Q: What is the target, and where does the nanobody sit?

A: It is a bacterial protein with a nucleotidyltransferase domain, and the site spans helices, a strand and adjoining loops. Every structure and every verdict on binding here is computed rather than measured.

Q: Here is the target: MLDENAIQEAASRLASAVRQPACIILFGSYARGSADEASDLDLLVVEESLEDKAGEYMRLRDALGGLTTGVDLLLLSRRDFERRRQVKGTMPHRAHHEGRVLYDSTA

And the starting nanobody: EVQLVESGGGLVQPGGSLTLSCAASGFTVSSYFMAWYRQAPGKKRELVAYITTADDIGYMKSVKGRFTISRDNAKNSVYLQMNSLRAEDTAVYYCAAAKNIRSPYYWGQGTLVTVSS

Folding the sequences together gives this model.
């Protein structure tokens, strides 16, 4: 099981890598309090816009390099997150309703 | 045994089109992060397009609007439709799959795309 220090380390690396207003949301089993030894850390990064989404995904993935923590990284623009968080059964909807905000430079 | 087999590469003139295919075996493409990478001679392998298990799609800036990644679960395959090809798109294209960030990638053997007059 990952502790809060490991969660905050992952968030800190992502926060240092983003180059625009962003929100980093923990969701999934860790956010629900139901994580076990096999659980990966589910992190959603929402950025204001994403012109080079594949390039940004690689930059963020590289920032998490060297962590011993399994991370499932998801990346959305604010527009896509706001549209899709209203659609039940989707990851953005789950992140919106059960998620814990770890970092928010949009406020 | 996990295998990824690319096909569809070839020689094409600038402005032309190609469709790359990636047939997967040993896992279900809808359960893995699936991606196309490319590598030109002397350059780093770079992520061209990806599709997540949540059907989220991303493209590199220089191909957005020209390339389309798609997944066909019935054929257990991933495709890259490449339109309006340019000389700078010349590279070996690789299909890649990963269960999550910590898991090692599985790689195909690559298929060469050459864009030349």
């Amino acid at each position: 099981m990952l502790d809060e220090n490991a969660i905050q380390e992952a968030a800190s690396r992502l926060a240092s890598a983003v180059r625009q207003p962003a929100c980093i949301i923990l969701f999934g089993s860790y956010a629900r309090g139901s994580a076990d030894e096999a659980s990966d850390l589910d992190l959603l990064v929402v950025e204001e816009s994403l012109e080079d989404k594949a390039g940004e995904y690689m930059r963020l993935r590289d920032a998490l390099g060297g962590l011993t923590t399994g991370v499932d990284l998801l990346l959305l623009s604010r527009r896509d997150f706001e549209r899709r968080r209203q659609v039940k059964g989707t990851m953005p909807h789950r992140a919106h309703h059960e998620g814990r905000v770890l970092y928010d430079s949009t406020a | 045994e996990v295998q990824l087999v690319e096909s569809g590469g070839g020689l094409v003139q600038p402005g032309g089109s190609l469709t790359l295919s990636c047939a997967a075996s040993g896992f279900t493409v809808s359960s893995y992060f699936m991606a196309w990478y490319r590598q030109a001679p002397g350059k780093k392998r770079e992520l061209v397009a990806y599709i997540t298990t949540a059907d989220d799609i991303g493209y590199m800036k220089s191909v957005k609007g020209r390339f389309t990644i798609s997944r066909d679960n019935a054929k257990n395959s991933v495709y890259l439709q490449m339109n309006s090809l340019r000389a700078e798109d010349t590279a070996v294209y690789y299909c890649a799959a990963a269960k999550n960030i910590r898991s090692p990638y599985y790689w195909g053997q690559g298929t060469l795309v050459t864009v030349s007059s």

Numbering each chain sequentially, the binder's Tyr50 in CDR2 rests against target Ala54 and Tyr57. What does Y50P do?

A: The design ranks far lower, with no reliable placement. Proline removes the aromatic ring and may distort the backbone.

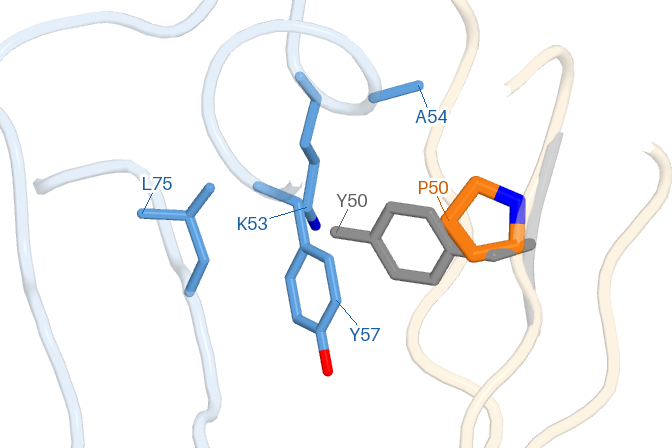
Y50P overlaid on the earlier pose, with the old side chain gray, the new orange, and target Lys53, Ala54 and Tyr57 blue. These views use one predicted model apiece and draw its polar contacts as dashes; a bond that most other predictions lack is treated as absent in the text.

Q: And Y50F with G58R and Y105H? Gly58 grazes target Lys53 and Ala54, while Tyr105 in CDR3 hydrogen-bonds to target Arg61.

A: This is a much poorer predicted binder. Its pose is uncertain, and no single replacement can be blamed.

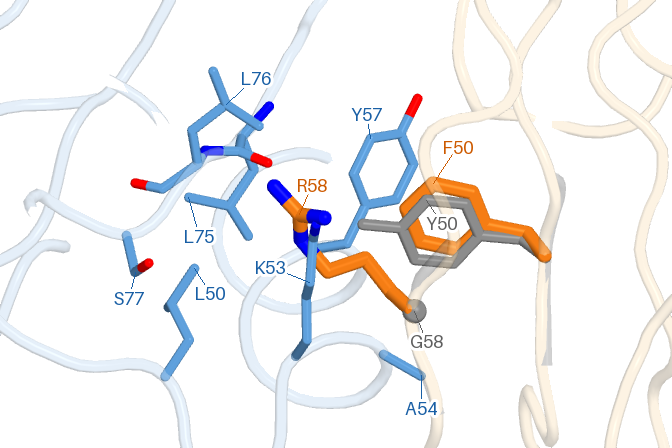
Y50F and G58R overlaid on the earlier pose, near target Lys53, Ala54 and Tyr57.

Q: Thr52 in CDR2 just brushes target Leu74. What about T52D?

A: It ranks far higher and becomes the running best. Asp52 settles against Leu74, while binder Tyr37, Thr53 and Ala54 gain contacts with target Met58, Asp72 and Met91, respectively. Aspartate is no natural partner for leucine, so it may help by reseating the loop.

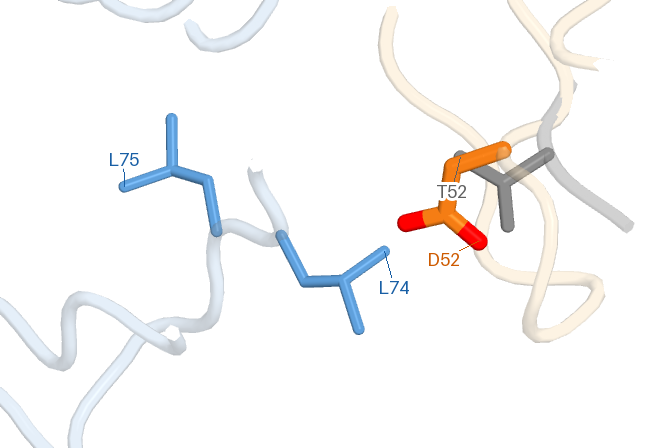
T52D beside target Leu74 and Leu75.

Q: Ile101 in CDR3 touches target Arg61, Leu64, Val71 and Leu73, and pairs backbones with Val71. How does I101V fare?

A: It is predicted to be tolerated, leaving the running best unchanged. Valine keeps those contacts and adds a backbone hydrogen bond to Arg61, so a smaller branched hydrophobe seems sufficient.

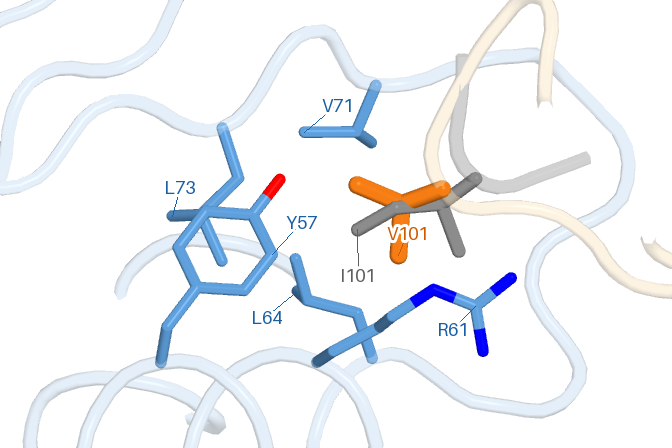
I101V among target Arg61, Leu64, Val71 and Leu73.

Q: What if that isoleucine becomes glutamate, I101E?

A: The design ranks lower. Glu101 touches only target Val71, and binder Thr53 loses target Asp72. A charge probably suits this greasy patch poorly.

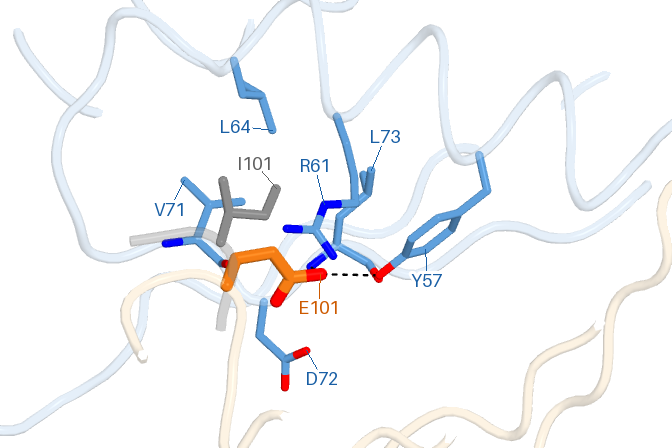
I101E near target Arg61, Val71 and Asp72.

Q: And I101V together with D55G and Y105I? Asp55 in CDR2 has no lasting partner, and Tyr105 lies against target Arg61.

A: The combination is predicted to bind more tightly, and all three carry forward. Gly55 still lacks a partner, and Ile105 touches Arg61 without the hydrogen bond. Val101 loses target Leu73 but bonds to Arg61 through its backbone. These contacts don't explain the gain or single out a replacement.

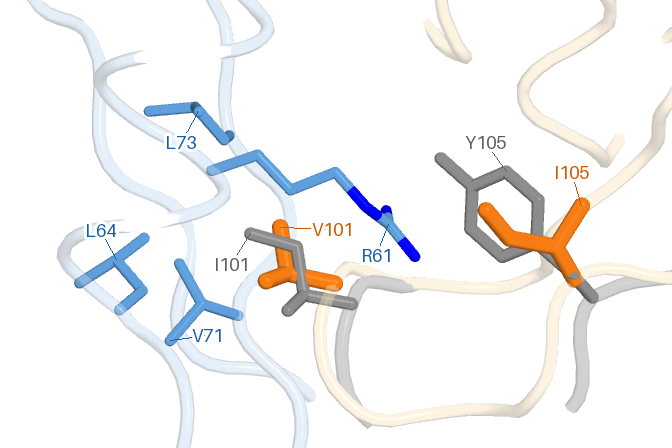
I101V and Y105I near target Arg61, Leu64 and Val71.

Q: Tyr50 now meets target Lys53, Ala54 and Tyr57. What does Y50W do?

A: It is predicted to be severely damaging, and no dependable pose emerges. The larger ring may not fit against this helix.

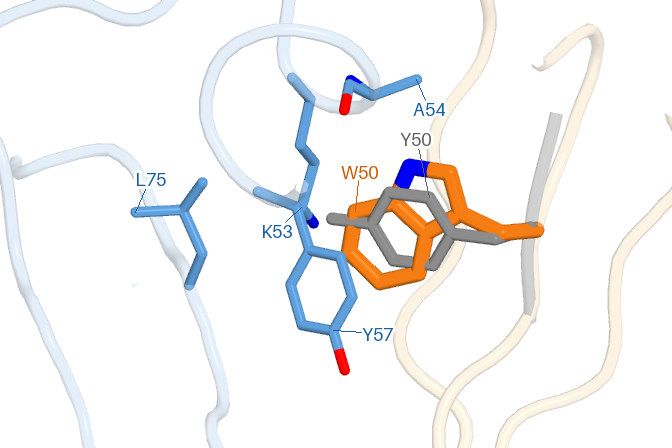
Y50W beside target Lys53, Ala54 and Tyr57.

Q: What about N100R, V101K and R102H in CDR3? Asn100 hydrogen-bonds to target Asp40, Val101 fills the hydrophobic patch, and Arg102 bonds to target Thr68's backbone.

A: The design ranks far lower. Arg100 forms a salt bridge with target Asp72, Lys101 moves to Asp40, and His102 only skims target Thr69. Binder Tyr50, Asp52 and Thr53 lose interactions, though Asp56 and Lys61 gain some. Vacating the patch may contribute, but the effects aren't separable.

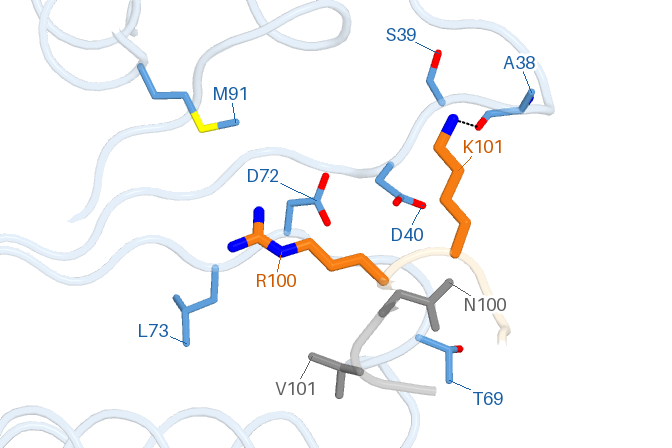
V101K and N100R near target Asp40 and Asp72, with the old binder overlaid on the new pose.

Q: Val101 contacts target Arg61, Leu64 and Val71. How about V101Y?

A: It is predicted to bind more weakly. Tyr101 lies against target Thr69 and Val71 without the backbone bonds, and its neighbours lose a contact with target Gly70 and the bond to Thr68. The ring is probably too bulky.

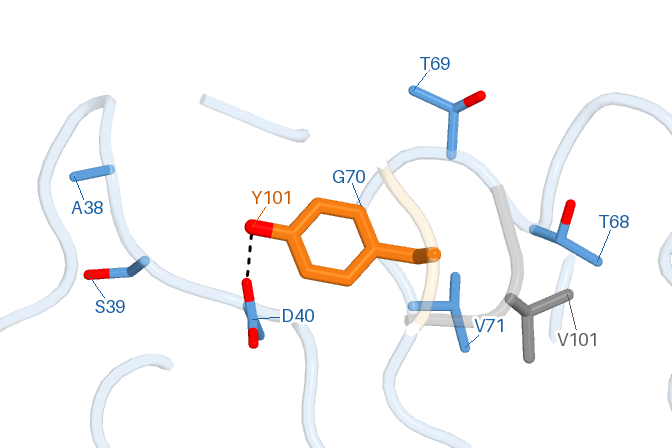
V101Y near target Thr69, Gly70 and Val71.

Q: And Y59A, N100D and S103D? Tyr59 in CDR2 pairs backbones with target Lys53 and Ala54, Asn100 bonds to target Asp40, and Ser103 grazes target Arg61.

A: Together they rank far lower, with no trustworthy pose. Asp100 might repel Asp40, though the other replacements could matter as much.

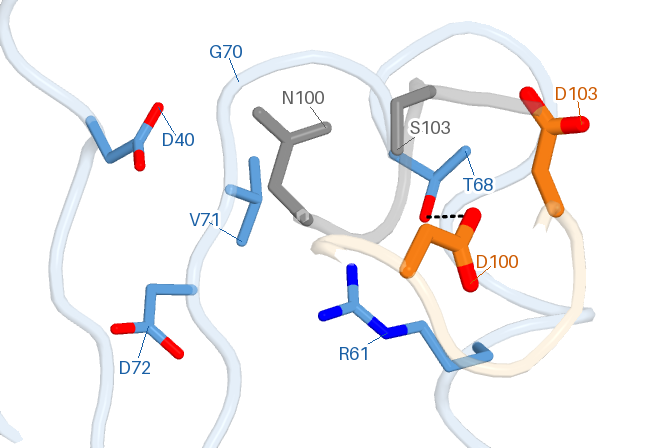
N100D and S103D near target Asp40, Arg61 and Asp72.

Q: What does Y50I do, where tyrosine meets the target helix around Tyr57?

A: It makes a much poorer predicted binder that cannot be placed reliably. Hydrophobicity alone seems unable to stand in for tyrosine's shape.

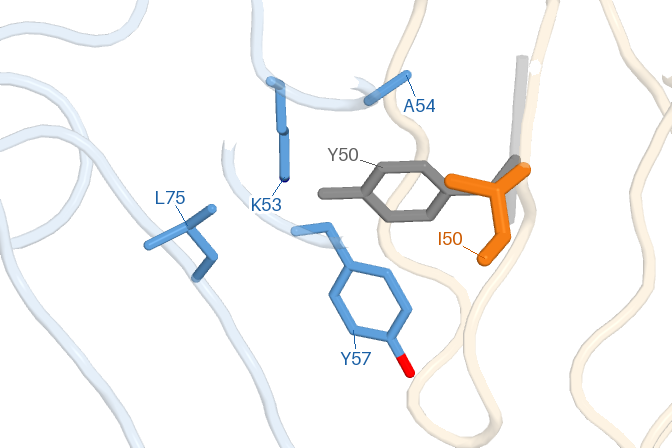
Y50I beside target Lys53, Ala54 and Tyr57.

Q: How about D52I, Y59E and V101E? The old residues meet the target's Leu74, Lys53–Ala54 backbone and hydrophobic patch, respectively.

A: Predicted binding is far weaker, and the pose is unresolved. Glu101 is already unfavorable alone, so it plausibly contributes.

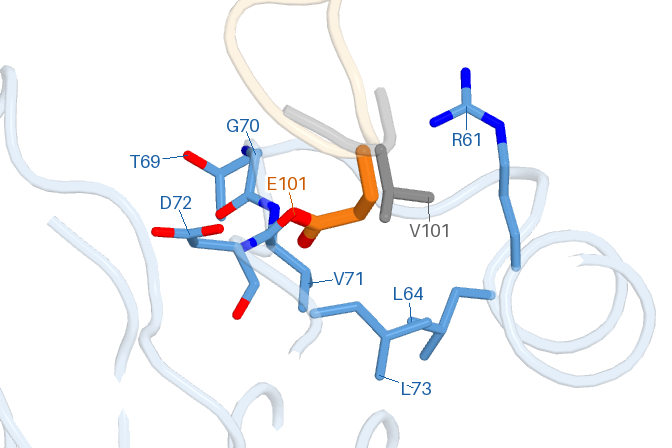
V101E overlaid on the earlier pose, near target Arg61, Leu64 and Val71.

Q: And Y59F alone, at those backbone bonds to target Lys53 and Ala54?

A: It ranks about level and isn't kept. Both bonds persist, suggesting the hydroxyl is dispensable.

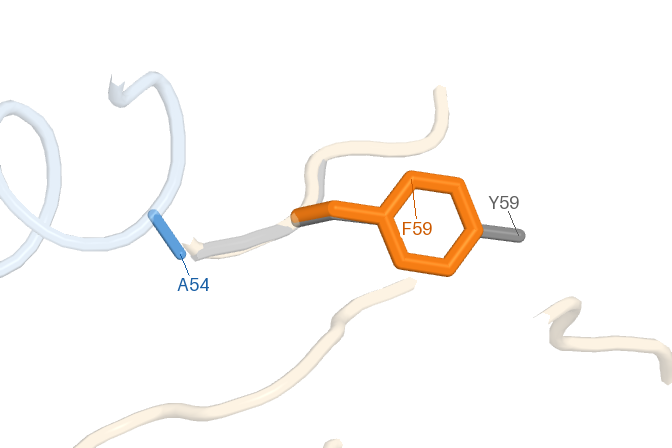
Y59F beside target Ala54.

Q: Binder Asp52 leans on target Leu74. What does D52N do?

A: The design ranks far lower. Asn52 hardly reaches target Leu73 and Leu74, while binder Tyr50 and Thr53 lose packing against target Lys53 and Asp72. Since both threonine and asparagine fare worse, the carboxylate itself may position the loop.

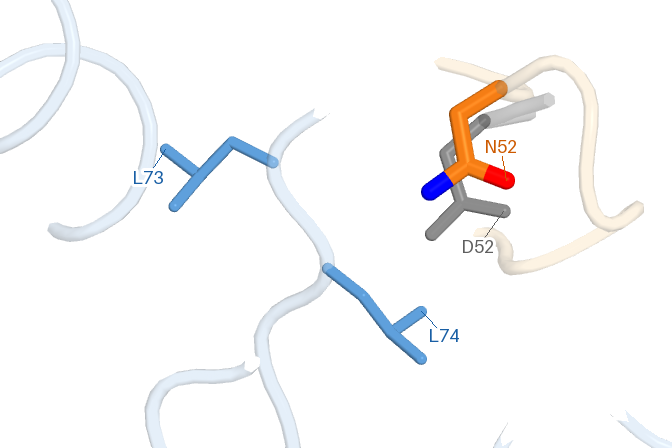
D52N beside target Leu73 and Leu74.

Q: Asn100 bonds to target Asp40 and touches target Gly70. What about N100L?

A: It is predicted to be tolerated, and the running best stands. Leucine loses the hydrogen bond but also reaches target Val71 and Asp72, perhaps an even trade.

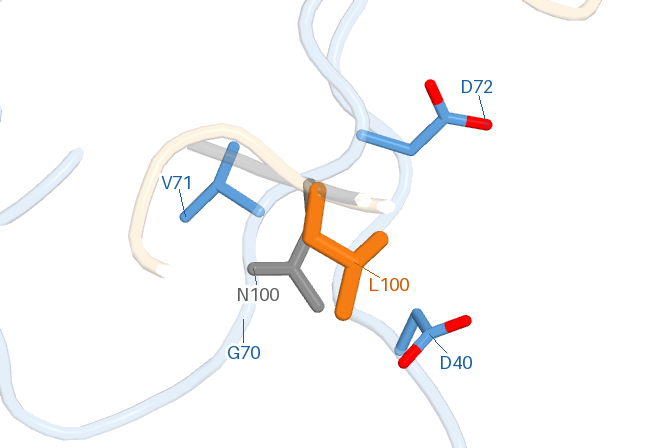
N100L among target Asp40, Gly70, Val71 and Asp72.

Q: The backbone of Ile57 in CDR2 hydrogen-bonds to target Lys53. How does I57P fare?

A: It is predicted to be advantageous and joins the running best. Pro57 keeps that bond, while Val101 loses its bond to target Arg61. The contacts don't explain the gain, though proline may stiffen the loop.

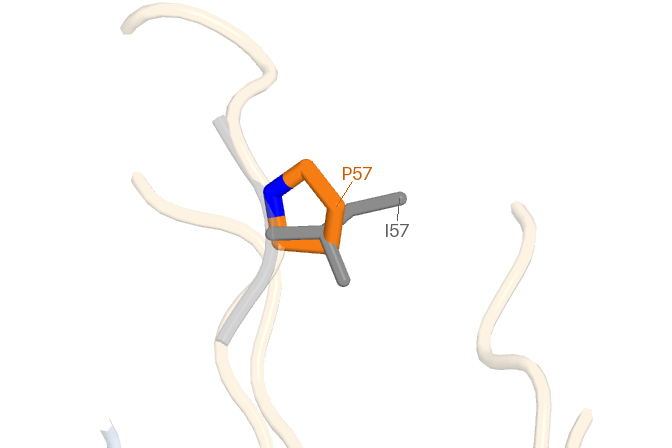
I57P, with no target residue near enough to draw.

Q: Arg102 touches target Thr68 and Thr69, bonding to Thr68's backbone. What about R102H alone?

A: The ranking barely moves, so arginine stays. His102 bonds to the backbones of target Leu64, Leu67 and Thr69, while binder Tyr37 loses target Met58. The changes may offset each other.

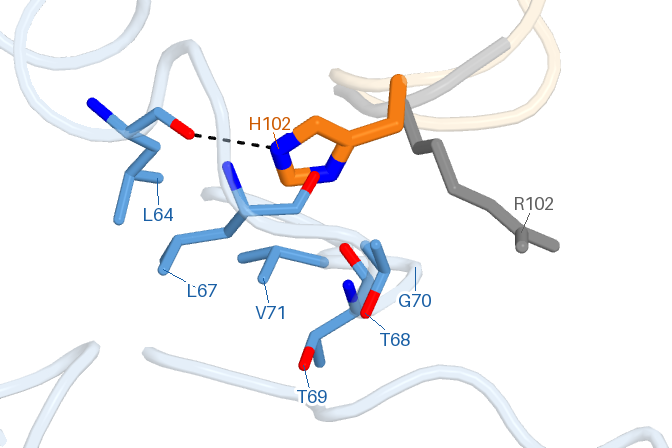
R102H near target Leu64, Leu67 and Thr69.

Q: Which design is best overall?

A: The one carrying T52D, D55G, I57P, I101V and Y105I, which ranks far above the start and has a confidently predicted interface: EVQLVESGGGLVQPGGSLTLSCAASGFTVSSYFMAWYRQAPGKKRELVAYIDTAGDPGYMKSVKGRFTISRDNAKNSVYLQMNSLRAEDTAVYYCAAAKNVRSPIYWGQGTLVTVSS

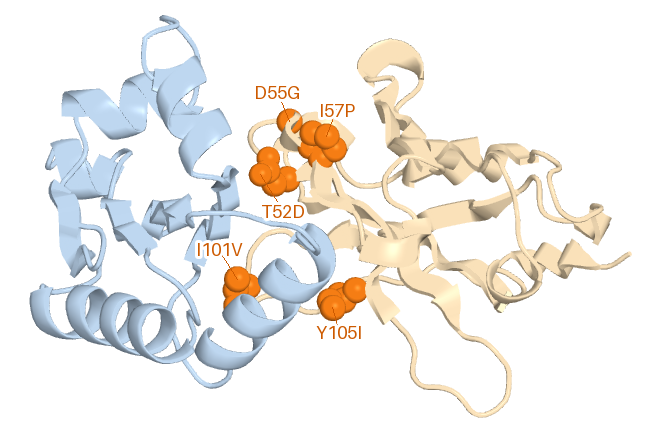
The final complex, with the target pale blue, the binder pale orange and the replaced side chains as orange spheres.

Q: What does this target want from a binder?

A: The predictions favor Tyr50 against the target's Lys53–Tyr57 helix, Asp52 beside target Leu74, and valine or isoleucine at 101 against target Leu64 and Val71. Binder positions 57 and 59 bond through their backbones, with proline favored at 57 and either tyrosine or phenylalanine at 59. Gly55 and Ile105 have support only in combination, while 100 accepts leucine and 102 histidine.

They disfavor proline, tryptophan or isoleucine at 50, threonine or asparagine at 52, and a charge or bulky ring at 101.